The target was a globin, a member of a family of helical proteins known for carrying heme. Its binding site combined a helical surface with the long loop at the end of the chain.

Target sequence: MEPNTIYQHAGGWDALYRLSDVFYHLCLQDPLLQPLFGHEQPGHVEKFTAFTAETFGGPDRFSKEMGGFRHLIEAHRGFNITEEQRQRFVELYLQAADQAQLSADEPFRNALKSHVDFGSHVATQNSHARTDAELHPLREVPKWQW

Starting minibinder, 78 residues: MTEEEREKQKRFLEVMLEIARKFGRDNGVDDDIVVKYAKIYVEKTGLFKHFEVDDLTELELLFIYLNFINFFVRHYNS

Here is the predicted structure of the unmutated complex.
């Protein structure tokens, strides 16, 4: 039997969409994170889903159709994300995984934690970047392999 | 695989061994075991191709570290 990607293990697009939908709305309601997210925007859940799907070994839709990782990195410039906000972001993401009833097995939950832990550090670094050279050098969507 | 790629893979493996041994010390996993899995990981993933091994940033090291942990947790007790 061939090993599954993290994407396949998670339940594919539909499972990641549920996760992204729950997570996005938790952030919009959280007093600490709401200032970083503003008001609900159409298509945002789909963008979160596409990014997560791609980084977990699913379709390359985010890179091909949605501006790619460079666009995401540049979108964070100037937000000056605090460490408290970063930690809250991680907390809500893991909460969302529970609420969306994603697989609870240890390998997958470690992969989710790794994904959001790394991604939140990248976003935080980029939010403080004064020059393009200070942006995270991984210019393509990272690919988690398990 | 080119000779250049072979040399890059070797240098990447040195980084991975350091990472794996730290993981082992921090988590009580025998050195022999973490070294074995680090070697398999480097050969299986081709991850070395996506980095400048001699100029890794702290975030790149974090990504590599977390990827190794995901691989190890997935496969060690399987």
């Amino acid at each position: 039997m061939e090993p599954n990607t993290i994407y396949q293990h998670a339940g594919g697009w539909d499972a990641l969409y549920r996760l992204s939908d729950v997570f996005y709305h938790l952030c919009l309601q959280d007093p600490l994170l709401q200032p970083l997210f503003g008001h609900e925007q159409p298509g945002h859940v789909e963008k979160f889903t596409a990014f997560t799907a791609e980084t977990f070994g699913g379709p390359d839709r985010f890179s091909k159709e949605m501006g790619g990782f460079r666009h995401l990195i540049e979108a964070h410039r100037g937000f000056n994300i605090t460490e408290e906000q970063r930690q809250r972001f991680v907390e809500l993401y893991l909460q969302a995984a529970d609420q969306a009833q994603l697989s609870a097995d240890e390998p997958f939950r470690n992969a989710l934690k790794s994904h959001v832990d790394f991604g939140s550090h990248v976003a935080t670094q980029n939010s403080h970047a004064r020059t393009d050279a200070e942006l995270h050098p991984l210019r393509e969507v990272p690919k988690w392999q398990w | 695989m080119t000779e250049e790629e072979r040399e890059k893979q070797k240098r990447f493996l040195e980084v991975m061994l350091e990472i794996a041994r730290k993981f082992g010390r921090d988590n009580g996993v025998d050195d022999d075991i973490v070294v074995k899995y680090a070697k398999i990981y480097v050969e299986k993933t081709g991850l070395f191709k996506h980095f400048e091994v001699d100029d890794l940033t702290e975030l790149e090291l974090l990504f590599i570290y977390l990827n190794f942990i995901n691989f190890f947790v997935r496969h060690y007790n399987s």

All structures and outcomes described here were computed, and none was measured.

The binder engaged the site mainly through helix 4. Its Leu59, Leu62, Phe63 and Leu66 covered a patch that included target Phe118, His121, Val122 and Trp144, while its Asn67 and His75 hydrogen-bonded to the backbone of the target's loop. Each trial changed the binder's best version so far, called the template.

## Trial 1: Glu60Asp

Glu60Asp, in helix 4, raised computed binding and entered the template. Glutamate had only grazed target His136 and Pro137, whereas aspartate formed a salt bridge with target Arg139. The shorter side chain probably placed the same negative charge more favorably.

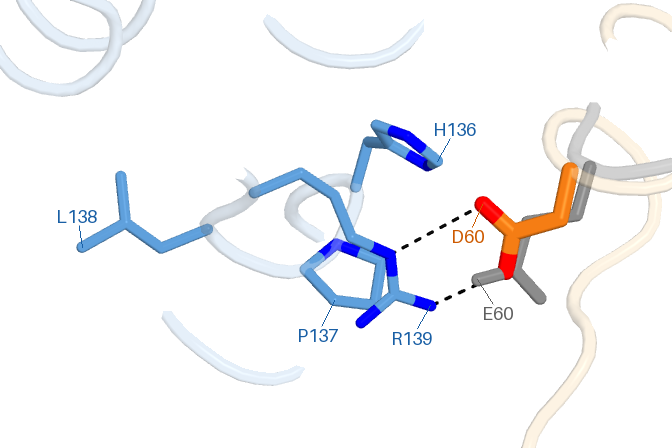
Glu60Asp beside target His136, Pro137 and Arg139, with the old side chain gray, the new one orange and target residues blue. Here and below, any dashes link polar atoms that lie close in one sampled model; a bond that most other predictions lack is treated as absent in the text.

## Trial 2: Leu59Gly and Leu66Met

With Leu59Gly and Leu66Met in helix 4, the design ranked far lower and was set aside. The leucines had rested against target residues including Val122 and Trp144, respectively, and the variant had no reliably modelled pose. Glycine plausibly removed important packing, but neither change was tested alone.

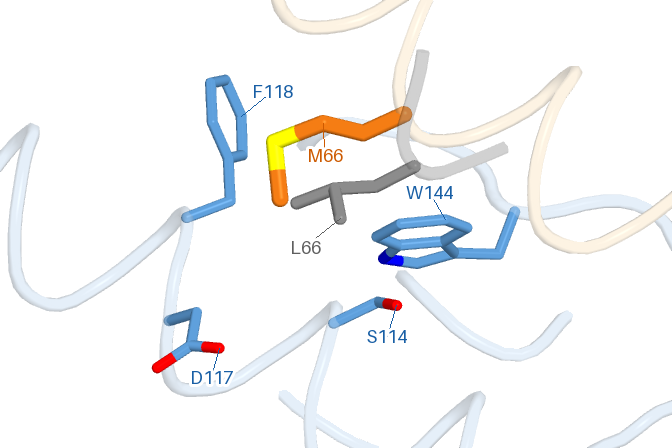
Leu66Met near target Ser114, Asp117, Phe118 and Trp144.

## Trial 3: His50Gln

His50Gln, in helix 3, left computed binding about the same and was not kept. Histidine had brushed target Glu140; glutamine lay against target Lys143 and hydrogen-bonded to its backbone. Binder Arg74 and His75 also gained hydrogen bonds to the backbone of target Trp146, so the contacts alone did not explain the flat result.

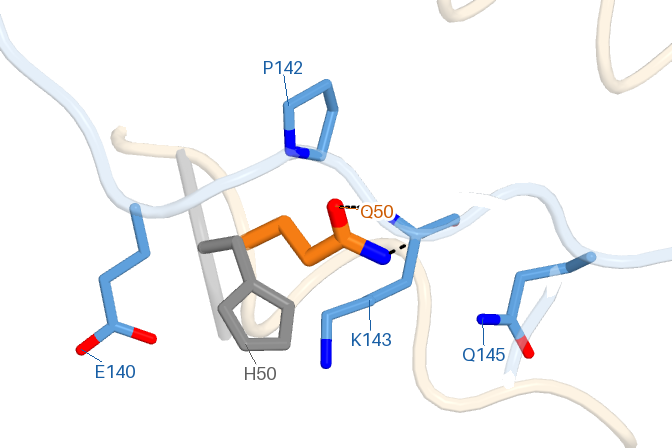
His50Gln near target Glu140, Pro142, Lys143 and Gln145.

## Trial 4: Arg25Lys

Arg25Lys ranked about level with the template, which stayed in place. This helix 1 change preserved a positive charge, and neither side chain made lasting contact with the target.

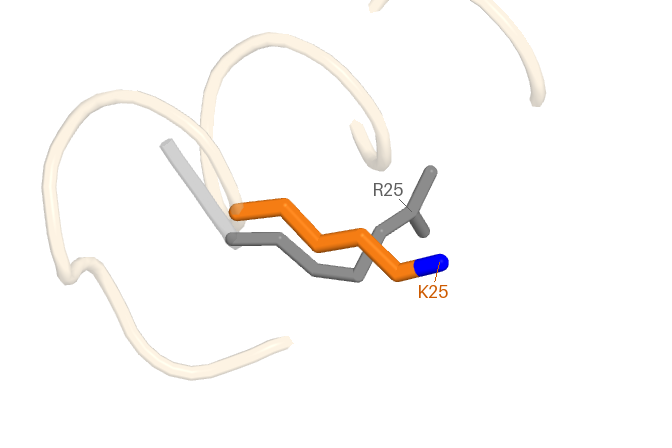
Arg25Lys, with no target residue close enough to draw.

## Trial 5: Glu52Asp

Glu52Asp made little difference to predicted binding and was dropped. The substitution matched that of trial 1, but at this loop position neither acid had a steady partner on the target.

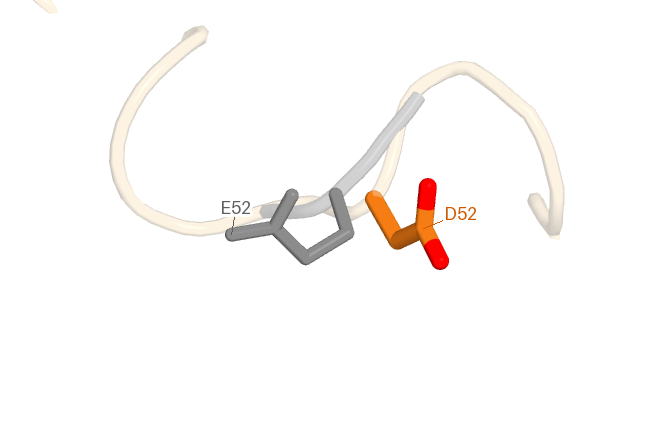
Glu52Asp, with no target residue within drawing range.

## Trial 6: Asn70Val

The Asn70Val variant was predicted to bind better and became the template. In helix 4, asparagine had hydrogen-bonded to target Asn110 and Ser114 and touched Ala111. Valine gave up those bonds, kept the alanine contact and reached target Trp144, while binder Val73 gained contact with target Asn110. Nonpolar packing apparently suited this spot better, perhaps because polar groups must shed water to bond at an interface.

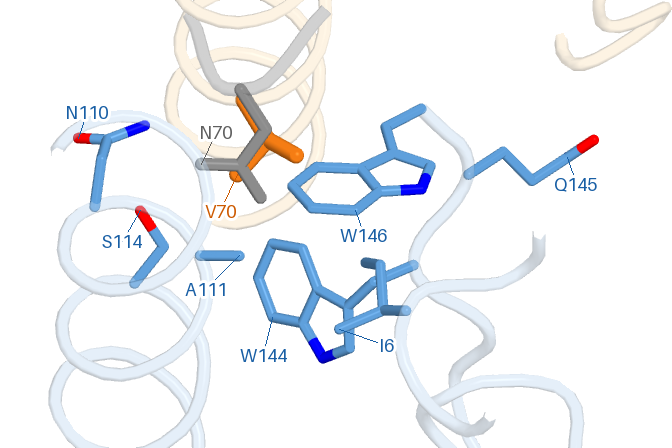
Asn70Val among target Asn110, Ala111, Ser114 and Trp144.

## Trial 7: Val73Tyr

Computed binding went down with Val73Tyr, so valine stayed. Near the end of helix 4, it had fitted against target Glu106, Pro107 and Asn110, whereas tyrosine retained only Asn110. The ring may have been too large to settle on the same surface.

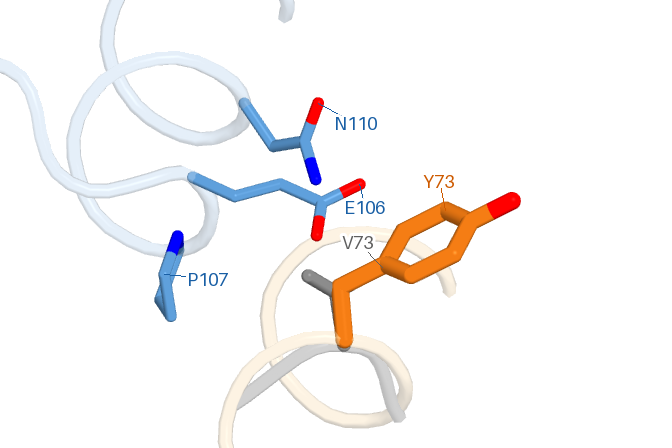
Val73Tyr beside target Glu106, Pro107 and Asn110.

## Trial 8: Leu66Tyr and His75Phe

Together, Leu66Tyr and His75Phe in helix 4 were predicted to diminish binding, and neither was kept. Tyrosine preserved leucine's contacts with target Ser114 and Trp144, reached Phe118 and hydrogen-bonded to Asp117. Phenylalanine, like histidine, lay against target Trp146, and the backbone of binder Ile69 gained a hydrogen bond to target Asn110. These added contacts did not explain the decline, which could have come from either change.

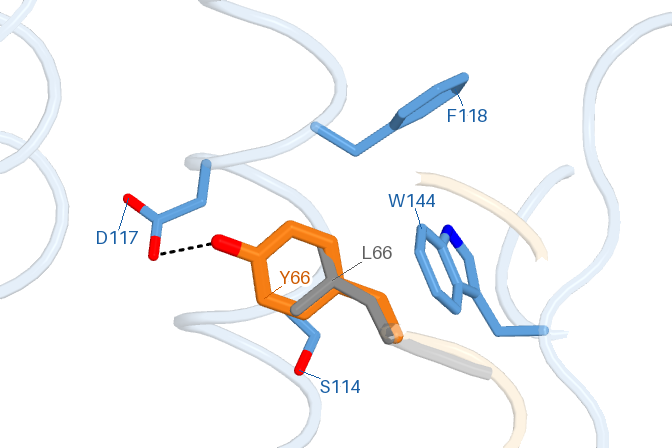
Leu66Tyr among target Ser114, Asp117, Phe118 and Trp144.

## Trial 9: Leu59Gly and Arg74Phe

Pairing Leu59Gly with Arg74Phe sent computed binding sharply down, and the template stood. Binder Leu59 had nestled among target His121, Val122, Gln125 and His136, and Arg74, further along helix 4, had met target Trp146. The variant could not be placed with confidence. The similar result in trial 2 cast suspicion on the shared glycine, although Arg74Phe could also have contributed.

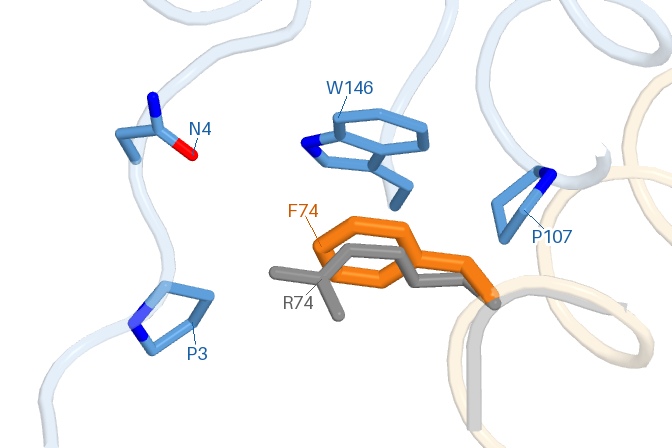
Arg74Phe, laid onto the template's pose, near target Pro107 and Trp146.

## Trial 10: Ile69Gly

Ile69Gly ranked higher and was carried forward. Both residues only skimmed target Asn110 from helix 4, and binder His75 lost its packing against target Trp146. The contacts offered no explanation for the gain, and glycine usually destabilizes a helix.

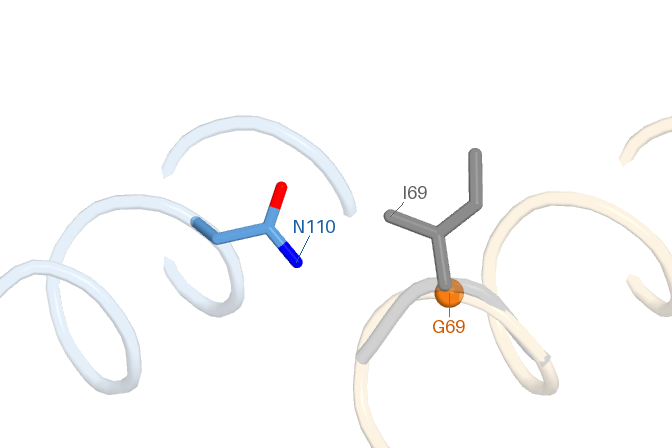
Ile69Gly beside target Asn110.

## Trial 11: Thr45Leu

Predicted binding held steady with Thr45Leu, which was not adopted. In this binder loop, leucine turned a glancing contact with target Gln145 into closer packing, and binder His75 again met target Trp146. These gains seemed to count for little.

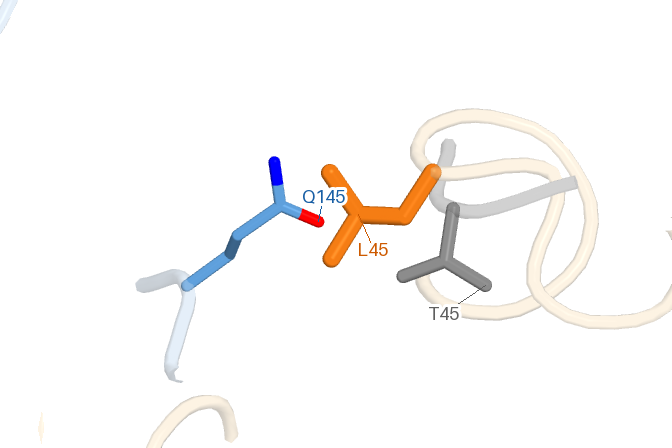
Thr45Leu beside target Gln145.

## Trial 12: Phe71Tyr

Phe71Tyr, in helix 4, left the ranking essentially unchanged, and phenylalanine remained. A faint contact with target Trp146 gave way to a faint one with Gln145, while binder His75 regained target Trp146. The added hydroxyl apparently found no useful partner.

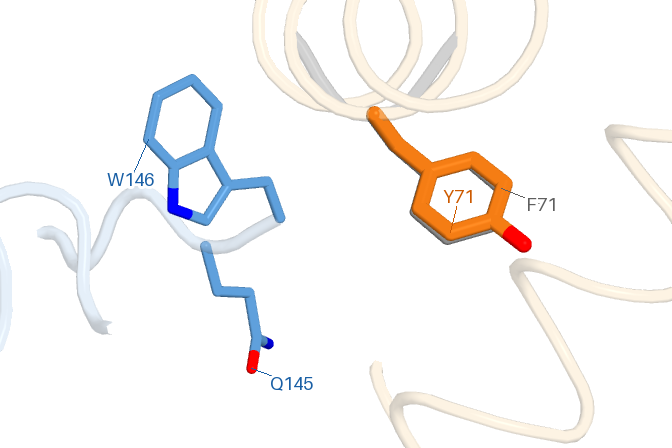
Phe71Tyr near target Gln145 and Trp146.

## Trial 13: Leu62His

The Leu62His variant was predicted to bind about as well as the template and did not replace it. This helix 4 position exchanged packing against target Phe118 and His121 for a hydrogen bond to Asp117. Binder Leu66 also reached that aspartate, and binder His75 met target Trp146. Gains and losses may have cancelled.

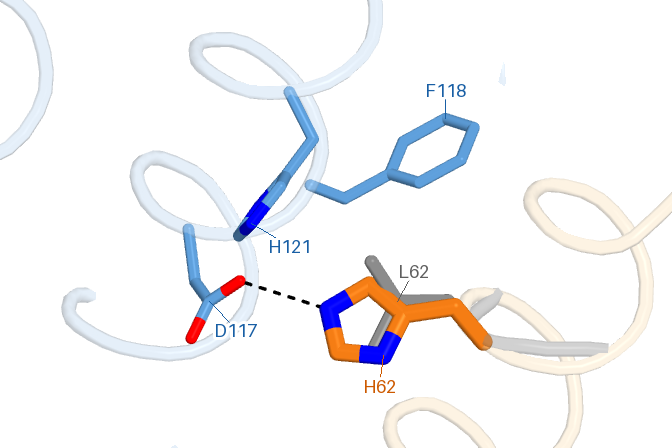
Leu62His beside target Asp117, Phe118 and His121.

## Trial 14: Arg74Ser

Arg74Ser had little effect on computed binding and was left out. Arginine had touched target Pro107 and Trp146; serine kept the tryptophan contact, which binder His75 also recovered. A long, charged side chain thus appeared dispensable in this template.

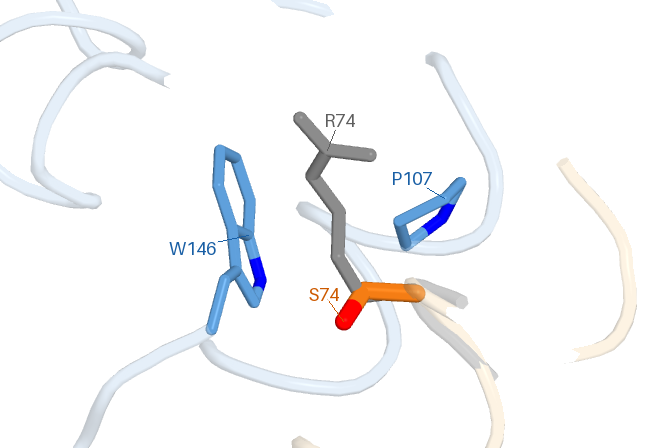
Arg74Ser near target Pro107 and Trp146.

## Trial 15: Asp60His

Asp60His ranked far lower, so aspartate was retained. It had formed the salt bridge with target Arg139, and no dependable pose emerged with histidine. Loss of the negative charge was a likely cause, perhaps compounded by the bulkier ring.

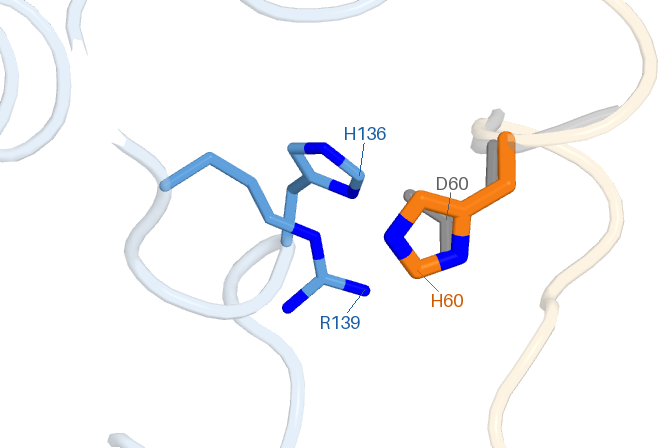
Asp60His, laid onto the template's pose, near target His136 and Arg139.

## Trial 16: Tyr41Leu and His50Gln

Tyr41Leu and His50Gln together were predicted to boost binding greatly, and both entered the template. In helix 2, leucine lightly touched target Gln145, while the new glutamine lay against target Lys143 and hydrogen-bonded to its backbone. Neither old residue had made steady target contact.

Elsewhere, binder Leu47 reached target Gln145, and binder Asp55 gained a salt bridge and a backbone hydrogen bond with target Arg139. Binder Asn67 lost a hydrogen bond to the backbone of target Lys143. Since His50Gln alone had been neutral on an earlier template, Leu41 may have helped the binder settle against the loop, either independently or together with Gln50.

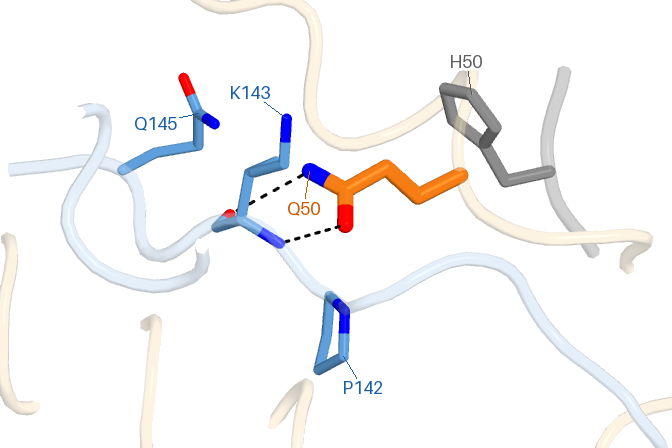
His50Gln beside target Pro142, Lys143 and Gln145.

## Trial 17: Arg74Val

With Arg74Val, computed binding fell steeply, and the change was discarded. Arginine had leaned on target Trp146, but the variant's pose was too uncertain to interpret. Because serine had been tolerated earlier, charge loss alone seemed an unlikely cause. Valine's branching near the backbone may have suited the helix poorly, or the newer template may have depended more on arginine.

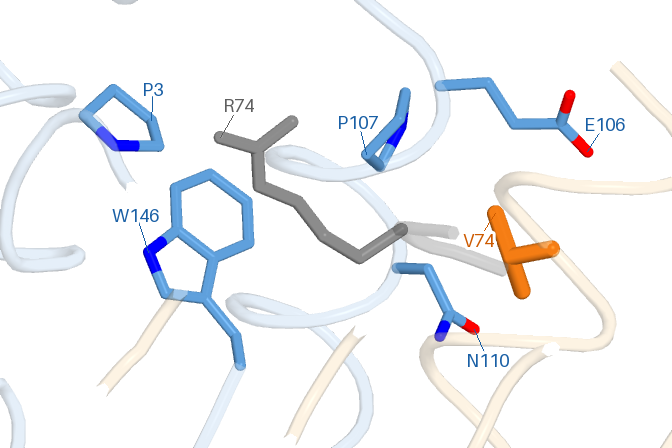
Arg74Val, laid onto the template's pose, near target Glu106, Pro107, Asn110 and Trp146.

## The final design

The best design came from trial 16 and ranked far higher than the start, with a confidently predicted interface. It carried Tyr41Leu, His50Gln, Glu60Asp, Ile69Gly and Asn70Val.

Final sequence: MTEEEREKQKRFLEVMLEIARKFGRDNGVDDDIVVKYAKILVEKTGLFKQFEVDDLTELDLLFIYLNFGVFFVRHYNS

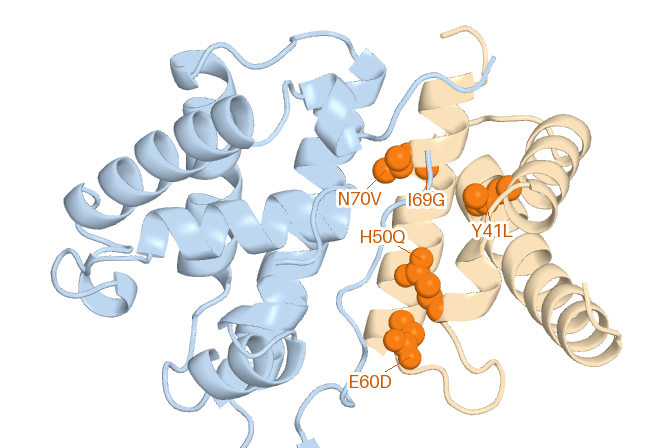
The final complex, with the target pale blue, the binder pale orange and side chains that differ from the start as orange spheres.

The predictions favored a largely nonpolar face on binder helix 4, with Leu59 against target His121 and Val122, Phe63 and Leu66 over target Phe118 and Trp144, and compact valines at 70 and 73. Along the target's loop, they favored a short acid at binder position 60 facing target Arg139. They also favored binder Leu41 combined with Gln50, a pairing that came with polar links from binder Gln50 and Asp55 to target Lys143 and Arg139. Binder Phe63 and Asn67 held their places at the interface but were never varied, and glycine was preferred at 69 for unclear reasons.

Binder positions 25, 45, 52, 62 and 71 tolerated the substitutions tried. The predictions argued against histidine at 60, tyrosine at 73 and valine at 74 and, on the evidence of paired changes only, against glycine at 59 and tyrosine at 66 combined with phenylalanine at 75.